Side-chain swaps in a minibinder against a DUF2622 domain-containing protein

The target was a DUF2622 domain-containing protein from Enterobacterales.

Target sequence: MNMPTYLARVELYNAEPEDYEGLHKYMLSLGFRRTIPHGDGSYNQLPDGTYVSEKGGDIYQIRSQISDYADRLSRYRASVFVCEFSQCAWYLYPAKTR

Starting minibinder: NKAEDKKLEKEAEAIFKKYKGDLKKLVENIAAFMKKNPDKIRVIFAGVLKMFKGDQKAIDKLMIGLVKYLSEDQMEELAIASQELERAAQ

Nothing reported here was measured; every structure and every effect on binding is a prediction.

(1) The first candidate combined the binder swaps D60E, A79K and R87Q. D60 had formed a salt bridge with target K55 and R87 another with target E54, while A79 grazed target L28. The candidate scored far below the starting design, which remained the incumbent. No reliable binding pose emerged. The missing charge at 87 or a bulky lysine beside target L28 could have contributed, but the swaps were not separated.

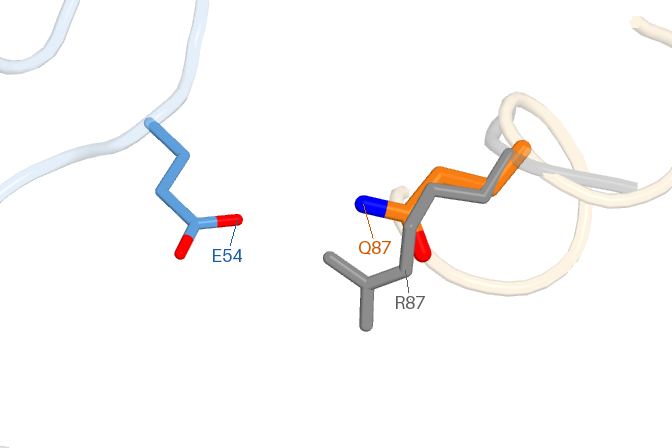
R87Q beside target E54, overlaid on the earlier design's pose, with the old side chain gray, the new one orange and target residues blue. Throughout, dashed lines are the polar contacts of just the one model drawn; only those that persist from model to model count as bonds in the text.

(2) Q56K, L70A and E72A were applied next. Q56 had brushed target K55, and the loop residue L70 had hydrogen-bonded through its backbone to target K25. E72 had rested against that same lysine and paired with target R34. Predicted binding was sharply reduced, and the swaps were dropped. The complex had no dependable geometry, possibly because removing an acid and adding a lysine suited these basic target residues poorly.

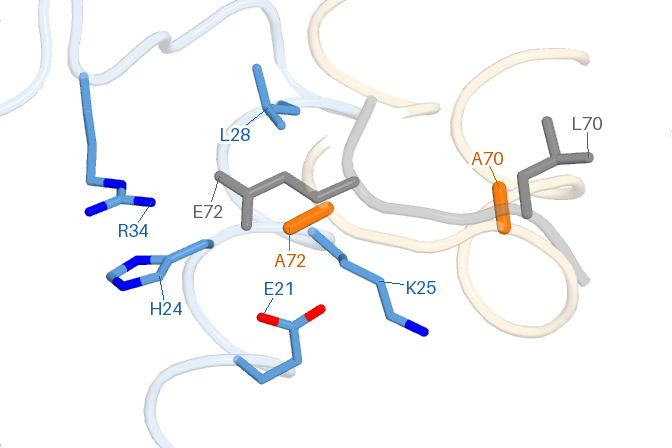
E72A and L70A with target H24, K25, L28 and R34.

(3) L70Y and E72T revisited the binder positions that engaged target K25 and R34. This candidate came out far behind the incumbent in the prediction and could not be placed on the target with confidence. Threonine cannot form the salt bridge to target R34, and tyrosine may have disturbed the loop that presents the backbone to target K25.

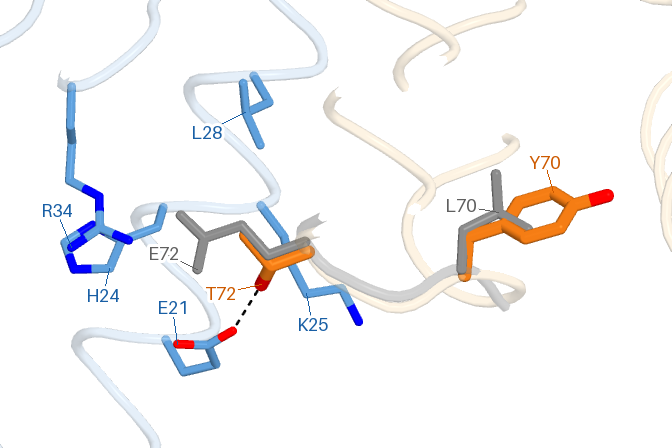
E72T and L70Y with target H24, K25, L28 and R34.

(4) K24E reversed a charge on binder helix 2, at a position without lasting target contact. Predicted binding was essentially unchanged, and the incumbent was retained. The glutamate also stayed clear of the target, which probably explains the neutral result, although binder M75 gained a contact with target K25.

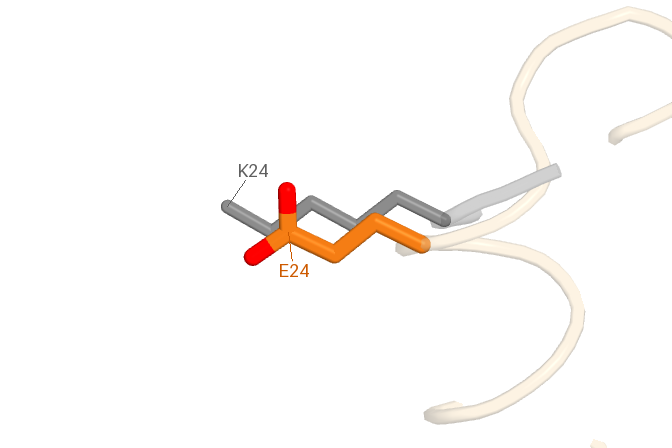
K24E, with no target residue near enough to be drawn.

(5) D60E and M63S both lay on binder helix 4, where D60 had paired with target K55 and M63 had leaned on target S29. Predicted affinity rose, and the candidate became the incumbent. E60 preserved the salt bridge while also reaching target L30 and hydrogen-bonding to target Q65, and S63 still touched target S29. On helix 5, E77 and I80 picked up target R98, and E76 left target L28. Glutamate's longer reach and a smaller neighbor for target S29 may both have improved the fit.

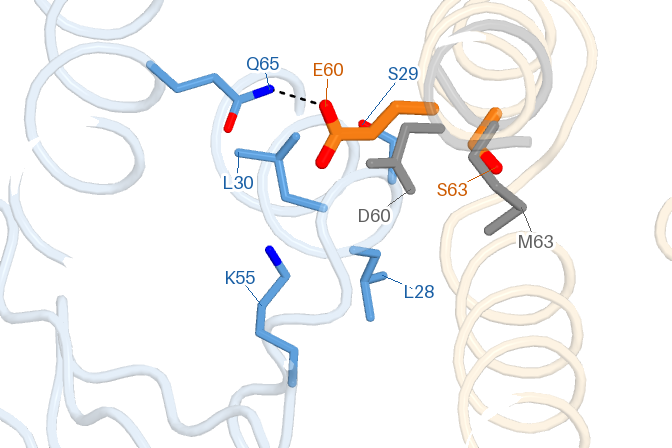
D60E and M63S with target S29, L30, K55 and Q65.

(6) L70Q was paired with E76F. L70 had supplied the backbone hydrogen bond to target K25, and in this incumbent E76 had lain against target R33 in a salt bridge. The pair scored far below the incumbent and was discarded. No convincing pose was found. Phenylalanine cannot balance an arginine's charge, though the polar substitution in the loop may have mattered as much.

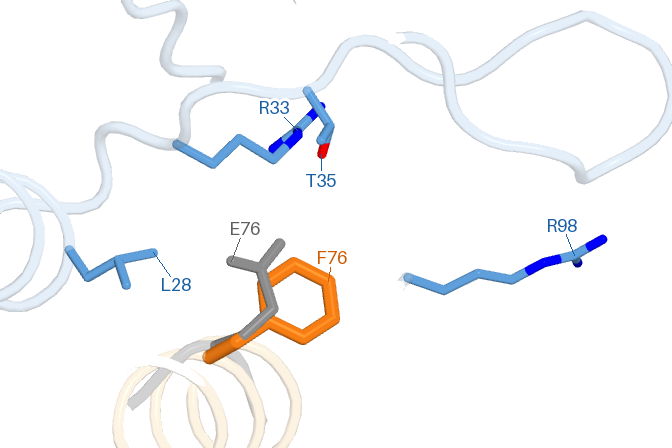
E76F with target L28, R33, T35 and R98.

(7) E77A and E86K replaced acids on binder helix 5. E77 had formed a salt bridge with target R98, and E86 had contacted target M3. The candidate came out about level in the prediction and was not adopted. A77 had no persistent contact, and K86 only skimmed target M3 and E54. Either the bridge from 77 contributed little or the two swaps offset each other.

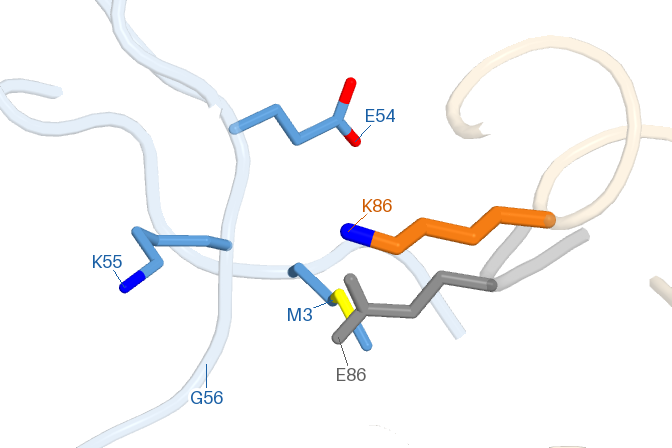
E86K with target M3, E54, K55 and G56.

(8) This candidate carried D22N, S63G and E86D. The loop residue D22 had made no regular target contact, whereas S63 had touched target S29 and E86 target M3. Predicted affinity fell steeply, leaving the incumbent in place. The pose became uncertain. Glycine and aspartate are both poor helix formers, so weakened binder helices were one possible cause.

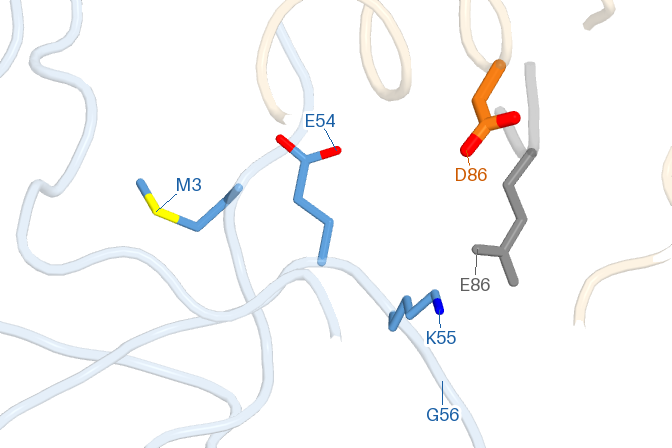
E86D with target M3, E54, K55 and G56.

(9) E60L, V67Y, E76Y and Q90Y were introduced together. E60 had engaged target L30, K55 and Q65, and V67 had met target K25 through packing and a backbone hydrogen bond. E76 had paired with target R33, and the terminal Q90 had grazed target M1 and M3. The candidate scored far below the incumbent and was set aside. It yielded no trustworthy pose, plausibly because it removed acids facing basic residues and crowded the interface with aromatic rings.

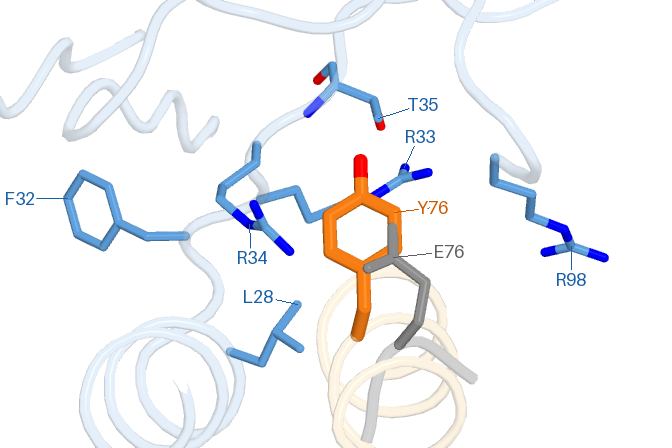
E76Y overlaid on the earlier design's pose, with target L28, R33, T35 and R98.

(10) E86A alone shortened a helix 5 side chain that had rested on target M3. Predicted binding was improved, and this became the new incumbent. A86 kept the contact with target M3, while binder E77 lost its bridge to target R98. These contacts did not explain the gain. Alanine may have stabilized the helix, or been a better neighbor than an acid for the target's nonpolar M3 and acidic E54.

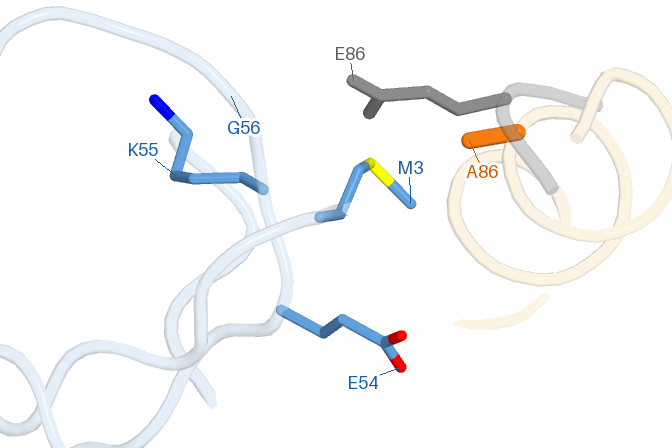
E86A with target M3, E54, K55 and G56.

(11) The next swaps were E60V, M75T, E76R and R87E. Binder E60, E76 and R87 had formed salt bridges with target K55, R33 and E54, respectively, and M75 had lain across target K25, L28 and S29. The candidate came out far behind in the prediction and was not kept. Its placement on the target was unresolved. Both charge reversals would have set like charges face to face, and threonine offered less nonpolar surface than methionine.

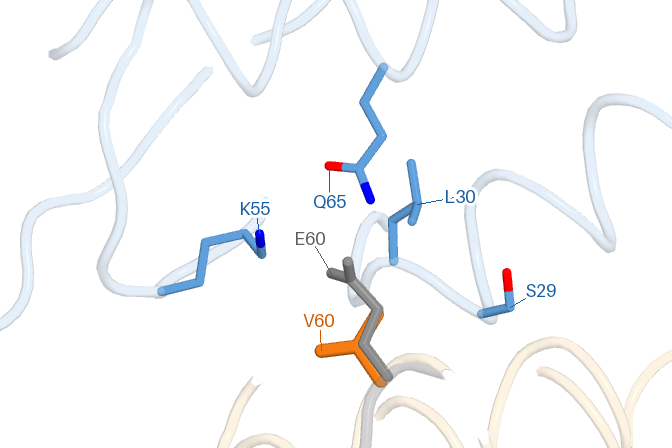
E60V overlaid on the earlier design's pose, with target S29, L30, K55 and Q65.

(12) S63G, I64L, M75F and I80V altered packing residues on helices 4 and 5. S63 had contacted target S29, I64 target Y26 and L30, M75 target K25, L28 and S29, and I80 target R33 and R98. Predicted binding was greatly reduced, so the incumbent stood. No pose was well supported. A rigid ring may have fitted poorly where flexible methionine had lain, and glycine may have loosened helix 4.

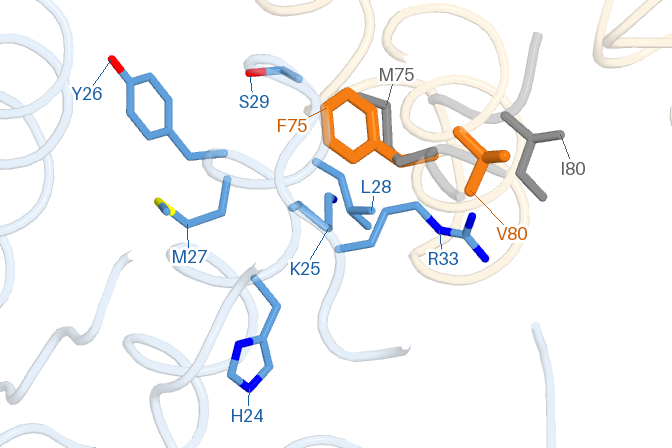
M75F and I80V overlaid on the earlier design's pose, with target K25, L28, S29 and R33.

(13) R42I, E76L, R87W and Q90N formed the next candidate. R42, on helix 3, had sat near the like-charged target R98. E76 had paired with target R33 and touched target R98, R87 had paired with target E54, and Q90 had contacted target M3. Predicted affinity fell a long way, and the swaps were rejected. L76 lay against target L28 and R98 and W87 against target E54, while I42 and N90 made no sustained contact. Binder A79 and I80 left target R33, although Q83 gained a hydrogen bond to it and E72 reached target H24. Losing the acid and the packing around target R33 may have outweighed any relief of repulsion at 42.

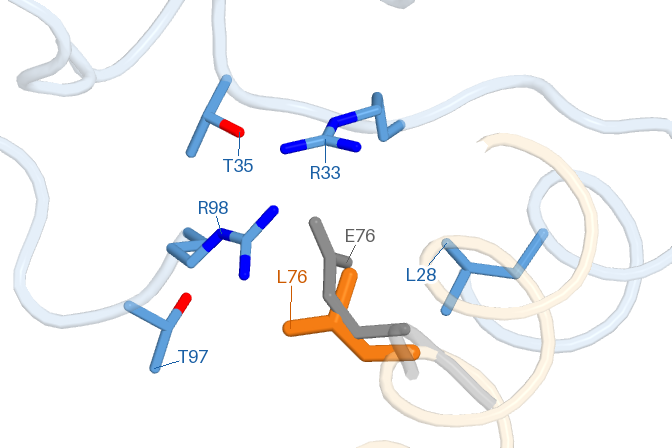
E76L with target L28, R33, T35 and R98.

(14) S63H, I64F and V67T all fell on helix 4. S63 had touched target S29, I64 target Y26 and L30, and V67 target K25. The candidate scored below the incumbent and was not carried forward. H63 and T67 retained the earlier contacts, while F64 kept target Y26 but traded target L30 for S29 and Y69. Binder E72 lost its packing on target K25 and M75 its packing on target S29, as E76 reached target L28 and T35. The larger rings may have nudged the binder helices out of their close fit.

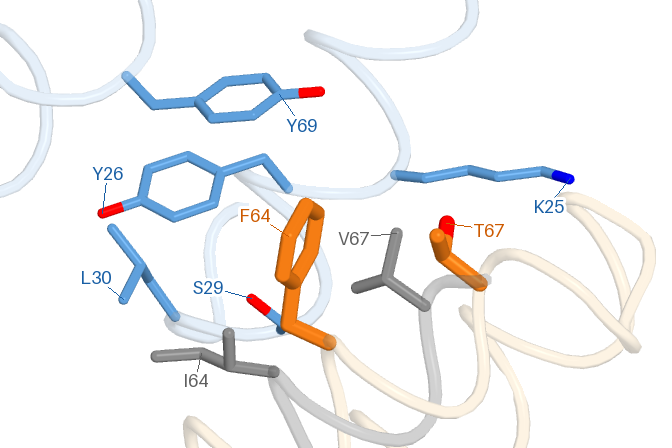
I64F and V67T with target K25, Y26, S29, L30 and Y69.

(15) P38D, I64T, V67I and E77D were tested together. Neither the loop residue P38 nor E77 had a stable target contact in this incumbent. I64 had rested on target Y26 and L30, and V67 had packed against target K25 and bonded to it through the backbone. The candidate came out ahead in the prediction and took over as incumbent. T64 kept target Y26 and hydrogen-bonded to target S29, and I67 extended its packing from target K25 to Y26 and S29. D77 paired with target R98, while D38 stayed off the target. Binder Q56 and D73 also gained backbone-mediated hydrogen bonds with target G56 and R98, respectively. A hydroxyl partner for the serine and fuller packing beside it were plausible causes, though no swap was isolated.

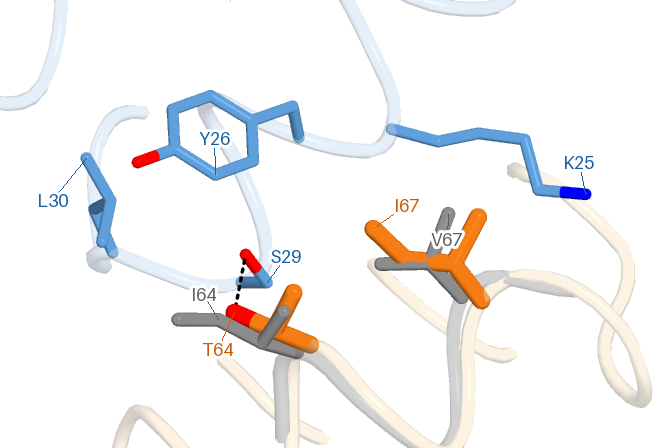
V67I and I64T with target K25, Y26, S29 and L30.

(16) L70I and E72A changed the loop residue whose backbone had bonded to target K25 and the acid that had touched that lysine and paired with target R34. Predicted binding was strongly reduced, and both swaps were dropped. No credible pose remained. With so conservative a change at 70, the lost salt bridge was a natural suspect, but a branched isoleucine could also have strained the loop.

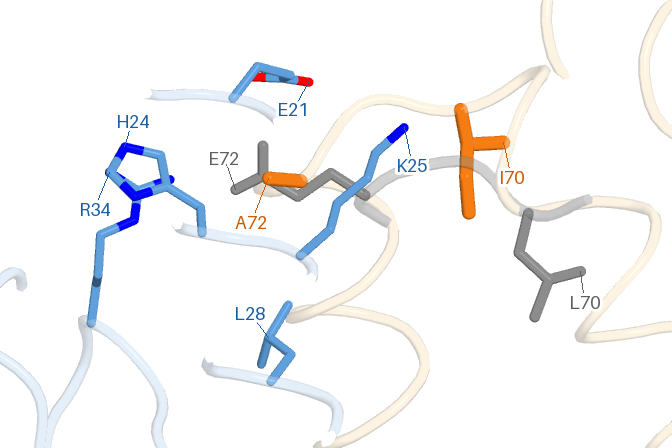
E72A and L70I with target H24, K25, L28 and R34.

(17) S63L and M75Y enlarged side chains facing the same target helix. S63 had touched target S29, and M75 had spanned target K25, L28 and S29. The candidate scored far below the incumbent, which was kept. The binder could not be positioned reliably, perhaps because the added bulk converged on target S29 and held the helices apart.

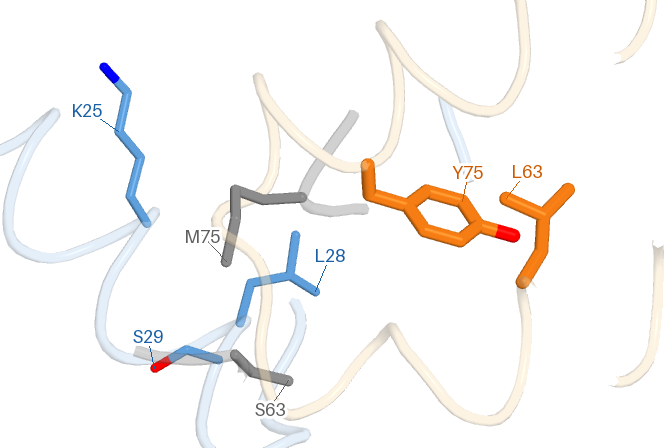
M75Y and S63L with target K25, L28 and S29.

(18) K40N, A86L and R87F were applied to the incumbent. The loop residue K40 had no consistent target contact, A86 had touched target M3, and R87 had paired with target E54. Predicted affinity rose, and the swaps were adopted. N40 remained off the target, while L86 and F87 only brushed target M3. Binder Q56 gained packing on target G56 and E76 on target L28. Binder E60 lost its hydrogen bond to target Q65, and E72 and E76 lost packing on target K25 and R33, respectively. The contacts offered no clear explanation, but the bridge to target E54 was evidently dispensable in this setting.

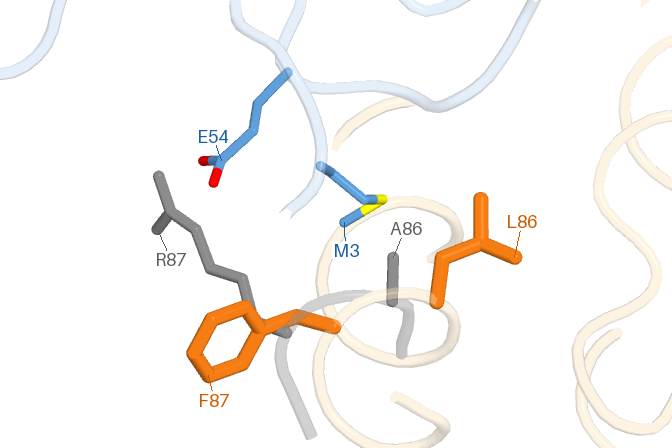
R87F and A86L with target M3 and E54.

Candidate 18 was the best design overall, scoring far above the start with a confidently predicted interface. Relative to the start, it carried P38D, K40N, D60E, M63S, I64T, V67I, E77D, E86L and R87F.

Final minibinder: NKAEDKKLEKEAEAIFKKYKGDLKKLVENIAAFMKKNDDNIRVIFAGVLKMFKGDQKAIEKLSTGLIKYLSEDQMEDLAIASQELLFAAQ

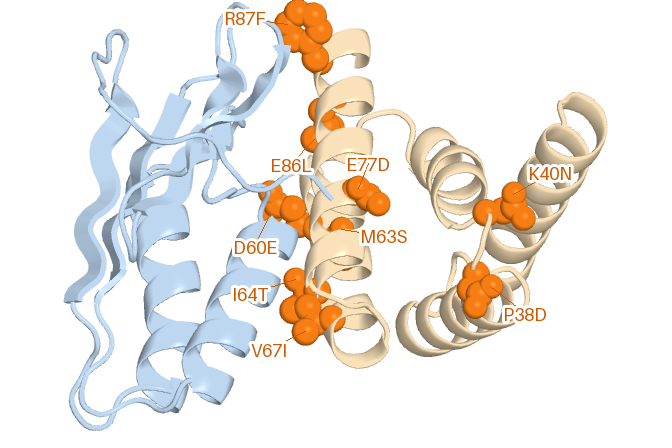
The final complex, with the target pale blue, the binder pale orange and side chains that differ from the start shown as orange spheres.

For this target, the predictions favored a close fit of binder helices 4 and 5 against the target helix bearing K25, Y26, L28 and S29. The preferred binder residues there were a small serine at 63, a hydrogen-bonding threonine at 64, isoleucine at 67 and flexible methionine at 75, with L70 presenting its backbone to target K25. Around this core, the predictions favored acids facing the target's basic residues: binder E60 for target K55, E72 for R34, E76 for R33 and R98, and D77 for R98. Near target M3, nonpolar side chains at binder 86 and 87 were accepted, and no salt bridge to target E54 was required.

The predictions disfavored candidates that removed the acid at binder 60, 72 or 76, replaced L70 or M75, put glycine at 63, or placed aromatic rings at 63, 64 or 67. Each of those swaps came with others, so the individual cautions remain inferences. Only E86A produced a predicted gain when tested alone.